Target, large ribosomal subunit protein eL33: MNGTIVNFRRGRHTQYPNQAIIHIDSSKSKEDAEKMLDKKVTWTTASKKEIIGKTTKAHGNSGAILARFETGLPGQCIGTKVKVE

Starting minibinder: SRRILNEVMNRIEDAIDFLQETLDIRRAVRMAERTARWLRRNASPGDRVLQRSLRDLRRTIRRMRRSSSVDRVLDIMDRFLDFVFRAIMRQQ

Computed backbone of the complex, before any changes:
Amino acid sequence: MNGTIVNFRRGRHTQYPNQAIIHIDSSKSKEDAEKMLDKKVTWTTASKKEIIGKTTKAHGNSGAILARFETGLPGQCIGTKVKVE
Amino acid sequence: SRRILNEVMNRIEDAIDFLQETLDIRRAVRMAERTARWLRRNASPGDRVLQRSLRDLRRTIRRMRRSSSVDRVLDIMDRFLDFVFRAIMRQQ
């Protein structure tokens, strides 16, 4: 299935470039998001390189999902698609 | 060990959220300590990945106790999460 990167996770004074908030159309509640945890997430660069991560935690109460990646994502990832398996 | 590692990650993520919201380092340390006790009870002595994770979590807790900076404690916990995350990814 596909998701969309909405933003990076933010701390008090920092942004976490290897952690992103993901929206999935079928995920409308915290309960929906919890069913989608521990899934592989793949972001693909324009040059077809893959950056791999996994879904880790429900984010908020409206179905958003936190994902952690093996490396940092470039800022241009915002608004782009990811594959969730 | 994957299921147990995911639960450890979830509990430490909760401690990070708690610390970000409350700025209460001492209670965040207690959350991490409860996680270490839970991990000790659930980590089979023969499971090398879980035993290493327990050792690293105990080290993480010691580092958290030594800091008075919320931002440093958040970074210490995030580094531990990265360690566990990489352990999980190697099991795929």

All structures and effects on binding here are a prediction model's best guesses, not measurements.

In round 1, I'd call R86E, on binder helix 4, a heavy loser for predicted binding. R86 hydrogen-bonds to the backbone of target E70, whereas E86 finds no lasting partner and may be repelled by that acidic residue. The starting design remains the template, the best design so far.

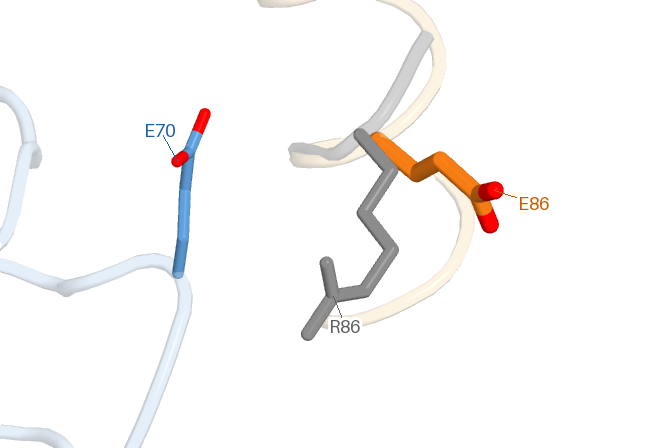
R86E beside target E70, with the old side chain gray, the new one orange and the target blue. Here and below, any dashes link polar atoms that lie close in one sampled model; the discussion ignores those that don't recur across predictions.

Round 2 pairs D17Y on helix 1 with D78E on helix 4, and predicted recognition of the target is poorer. Y17 packs against target R9 and K57 and hydrogen-bonds to H59, but gives up the aspartate's salt bridges to R9 and K57. E78 keeps its predecessor's contacts and adds a bridge to target R9. The lost bridges may be the cost, though neither edit is tested alone. Both are dropped.

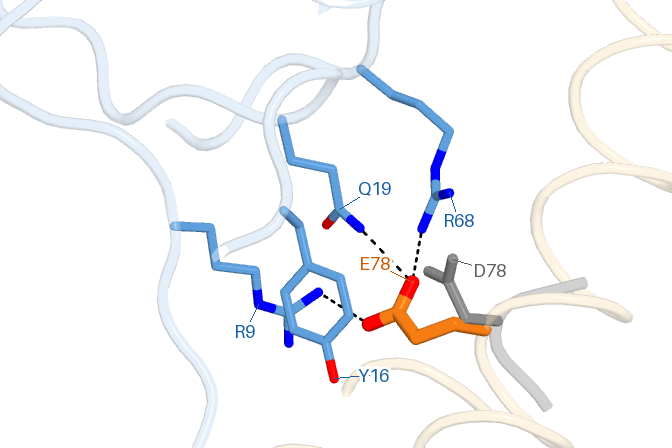
D78E with target R9, Y16, Q19 and R68.

After R86I in round 3, modelled binding is worse than the template's. Isoleucine also loses the hydrogen bond to target E70, and as in round 1, binder M89 leaves target G53. The milder setback fits the idea that losing the bond hurts and adding negative charge hurts further. R86 stays.

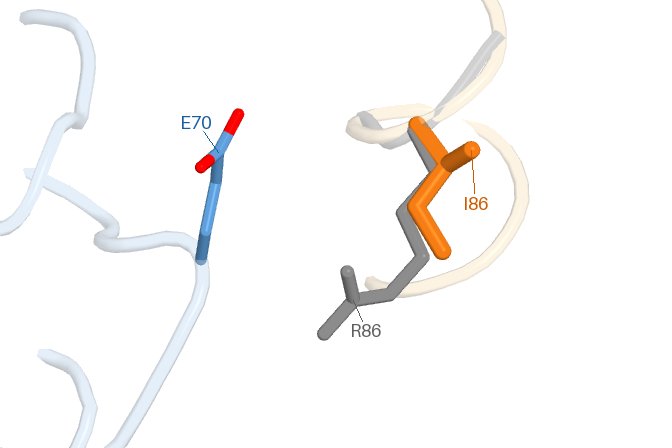
R86I beside target E70.

Here is the call for round 4, D82G with F85Y on helix 4: predicted binding is sharply down. In the template, D82 forms a salt bridge with target R68, and F85 lies across target G53, K54, R68, F69 and E70. The variant cannot be placed reliably, so its contacts are unknown. Glycine removes a charge and may loosen the helix, while tyrosine's hydroxyl may fit poorly. Either could be responsible, and neither is kept.

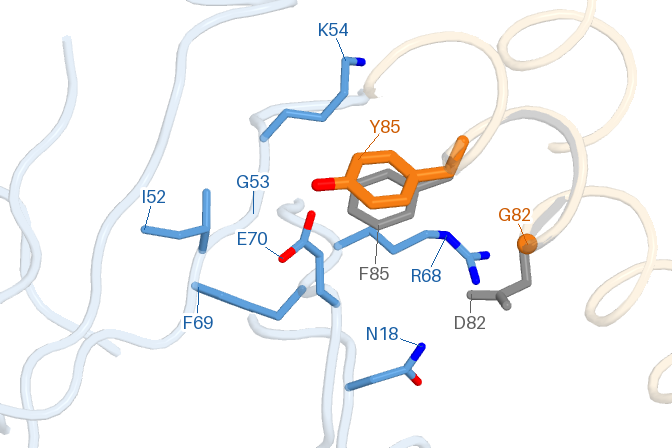
F85Y and D82G laid onto the template's pose, near target N18, G53, K54, R68, F69 and E70.

Benchmarked against the template, round 5's variant, N10Q on helix 1 with L81A on helix 4, ranks higher for predicted binding. N10 only grazes target K57, while the longer Q10 rests against target L37. Position 81 just brushes target R68 before and after. Binder M9 and E13 gain contacts with target T56 and R9 respectively, although D82 loses its bridge to target R68. Glutamine's reach plausibly helps, but the gain belongs to the pair, and both enter the template.

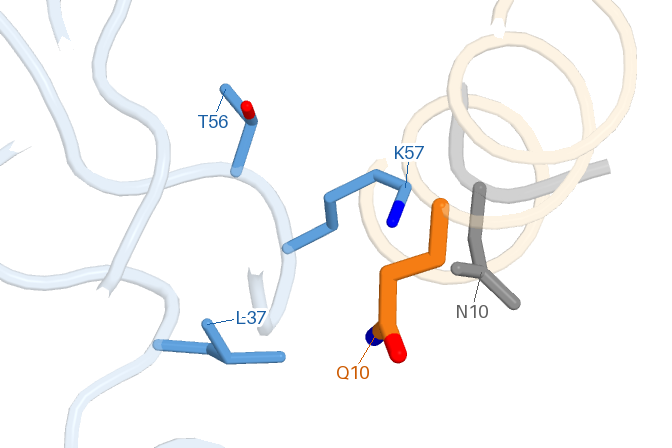
N10Q with target L37, T56 and K57.

In round 6, I'd call L74I on helix 4 a loser for predicted binding. Both side chains merely skim target R12 and Y16, so the contacts do not explain the drop. L74 stays.

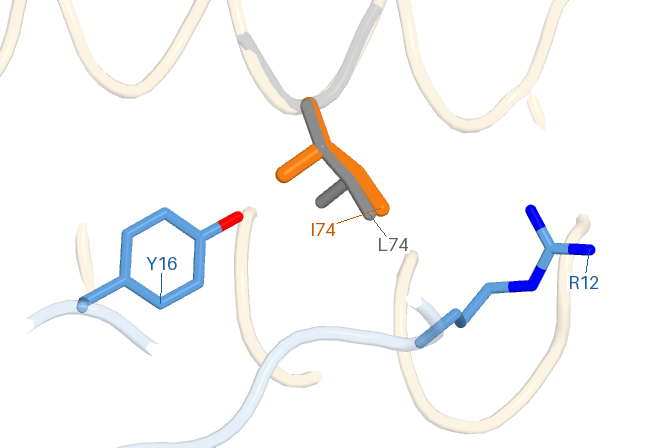
L74I with target R12 and Y16.

Round 7 brings R2N and N6H to the start of helix 1, and computed recognition of the target is far poorer. H6 hydrogen-bonds to and packs against target D38 just as N6 does, but N2 loses arginine's salt bridge to D38 and gains nothing steady in return. The missing bridge is the likelier cause, though it is not isolated. The template is unchanged.

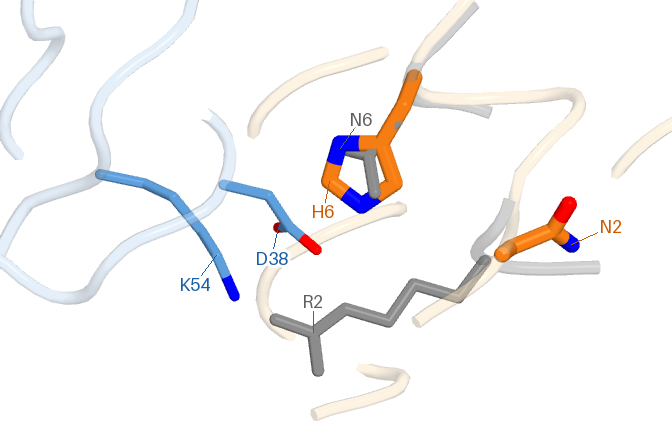
N6H and R2N with target D38 and K54.

After D78K in round 8, expected binding is worse than the template's. D78 packs against target Y16, hydrogen-bonds to Q19 and pairs with the charge of R68. Lysine still meets target Y16 but turns to T14 and the backbone of Q15, perhaps repelled by R68. The binder shifts, and its N6 and M9 lose their hold on target D38 and T56. The edit is discarded.

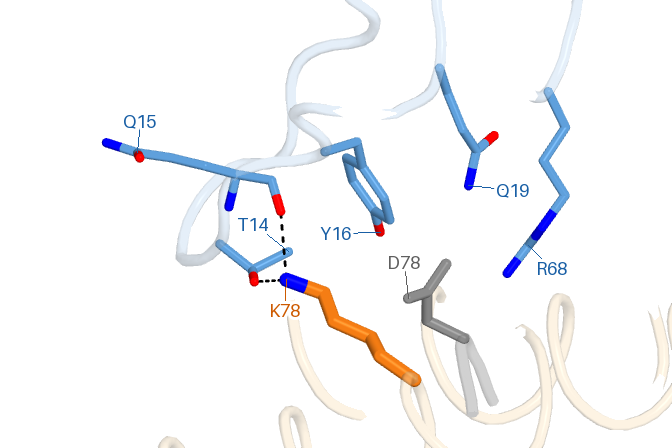
D78K with target T14, Q15, Y16, Q19 and R68.

The call for round 9, I4V with Q10N on helix 1, is that predicted binding is down. Position 4 has no lasting contact with the target in either form, while shortening Q10 reduces its packing on target L37 to a glancing touch. This supports a role for glutamine in round 5, although V4 could act through the binder's own fold. I4 and Q10 remain.

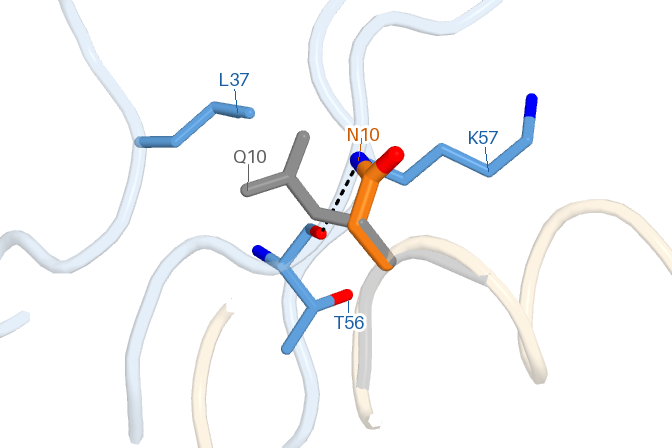
Q10N with target L37, T56 and K57.

Set against the template, round 10's I16Y on helix 1 ranks lower for modelled binding. The tyrosine keeps isoleucine's packing on target R9 and adds packing and a hydrogen bond with the target's own Y16. However, binder E13 loses its backbone hydrogen bond to target R9 and its packing on T56. The larger ring may gain its contacts at a neighbour's expense, and I16 stays.

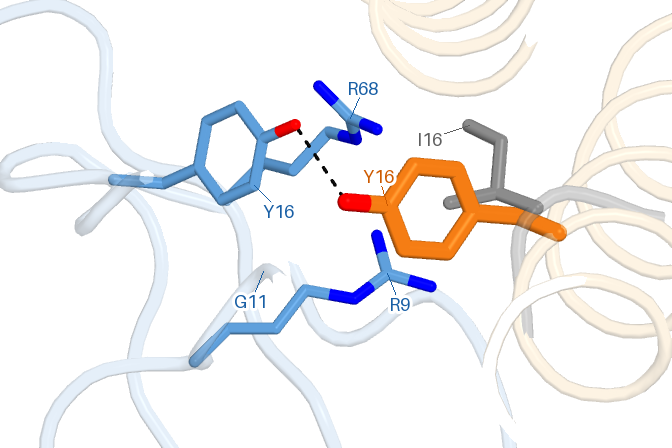
Binder edit I16Y with target R9, G11, Y16 and R68.

In round 11, I'd call L23Y, in a binder loop, neutral for predicted binding. Leucine and tyrosine both lean on target R12, whose long side chain apparently accepts either an aliphatic or an aromatic partner. The template keeps L23.

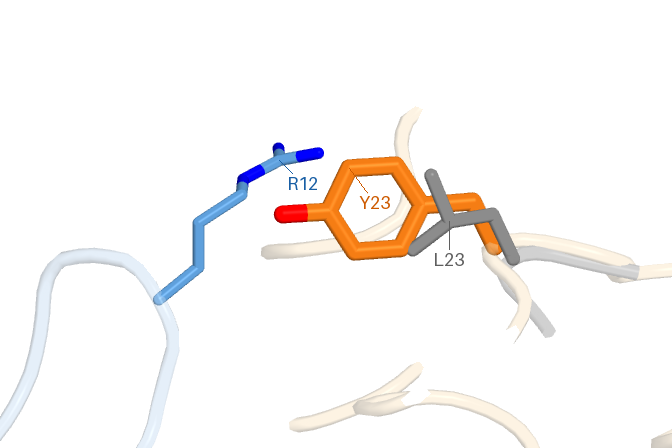
L23Y beside target R12.

In round 12's D78N variant, predicted recognition of the target is better. Asparagine preserves the packing on target Y16 and the hydrogen bond to Q19, and swaps the salt bridge to R68 for a hydrogen bond. Binder D82 now regains its bridge to target R68 and bonds to N18, while binder F85 settles against target G53. A neutral amide of aspartate's size may keep the local fit while freeing R68 for D82. D78N joins the template.

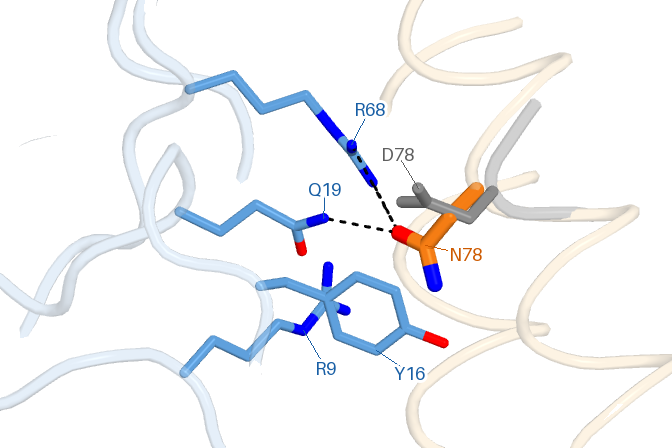
D78N with target R9, Y16, Q19 and R68.

After round 13's M89Y, near the end of helix 4, computed binding is worse than the template's. Methionine lies against target K54, whereas tyrosine packs on I52 instead. Farther off, binder M9 loses its packing on target R68, and D71 its hydrogen bond to target H13. A rigid ring may seat the helix less well than a flexible chain. M89 is retained.

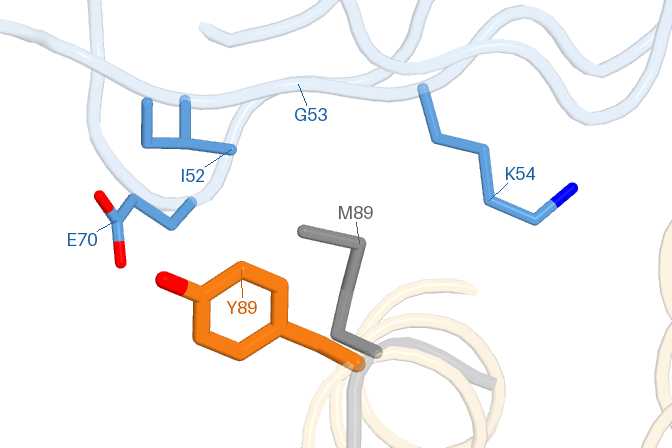
M89Y with target I52, G53, K54 and E70.

Here is the call for N78I in round 14: predicted binding is steeply down. No dependable pose emerges, so the new contacts cannot be read. Isoleucine's side chain cannot make asparagine's hydrogen bonds to target Q19 and R68, and its branched hydrocarbon probably suits this polar spot poorly. N78 stays.

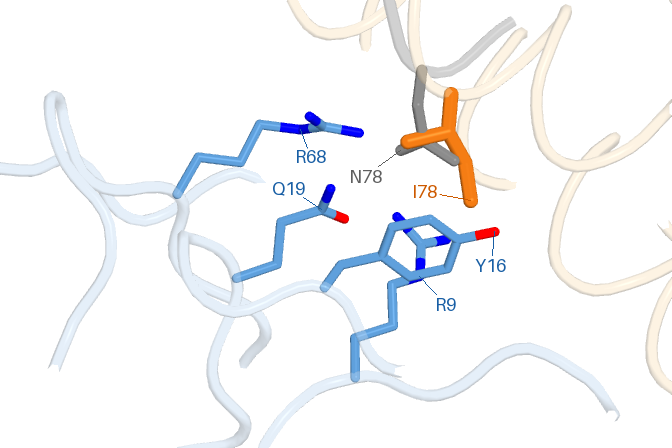
N78I with target R9, Y16, Q19 and R68.

Compared with the template, round 15's D75M on helix 4 ranks higher for expected binding. D75 hydrogen-bonds to target Y16, and M75 keeps a link to it through a backbone hydrogen bond. Nearby, binder V70 and L74 now pack against target R12. The benefit may be indirect, with an uncharged side chain letting this stretch of helix sit closer. D75M is carried forward.

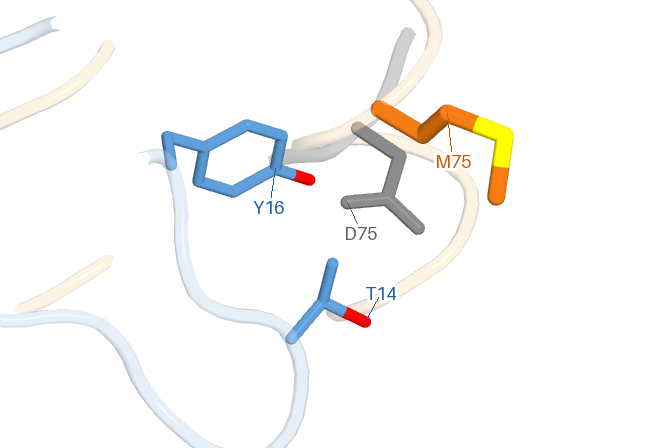
D75M with target T14 and Y16.

In round 16, I'd call M89H a heavy loser for predicted binding. In the current template M89 packs against target I52 and K54, while the shorter, more polar histidine only skirts I52 and E70. Binder R86 also loses its hydrogen bond to the backbone of target E70, the bond missing in rounds 1 and 3. Both losses probably contribute, and M89 stays.

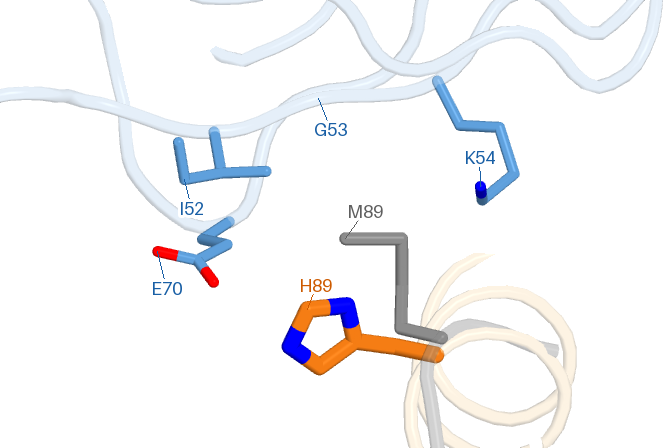
M89H with target I52, G53, K54 and E70.

The best design is the round 15 template, carrying N10Q, D75M, D78N and L81A. It is predicted to bind far better than the starting design, with a confidently modelled interface.

Final sequence: SRRILNEVMQRIEDAIDFLQETLDIRRAVRMAERTARWLRRNASPGDRVLQRSLRDLRRTIRRMRRSSSVDRVLMIMNRFADFVFRAIMRQQ

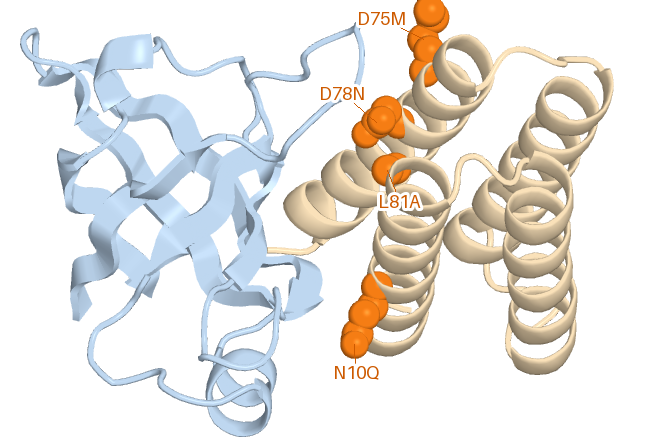
The final complex, with the target pale blue, the binder pale orange and side chains that differ from the start as orange spheres.

The predictions favor a binder that meets this largely basic site with acids on helices 1 and 4. On helix 1, E13, D14 and D17 form salt bridges among target R9, K57 and R68. On helix 4, D71 pairs with target R12 and D82 with target R68. Arginine suits binder positions 2 and 86, opposite target D38 and the backbone of E70. More acid is not always favored, however. Position 78 does best with a compact neutral amide that bonds to target Q19 and R68, and position 75 does better with methionine than aspartate.

For packing, the predictions favor keeping binder F85 across the target's strands, flexible M89 against target I52 and K54, I16 against target R9 and L74 beside target R12, with glutamine at position 10 probably useful for reaching target L37. Binder position 23 accepts leucine or tyrosine. The edits to avoid are lysine or isoleucine at 78, glutamate or isoleucine at 86, isoleucine at 74, and rings at 16 or 89. Removing the charge at 2, 17 or 82 also looks risky, although each is tested only alongside another edit.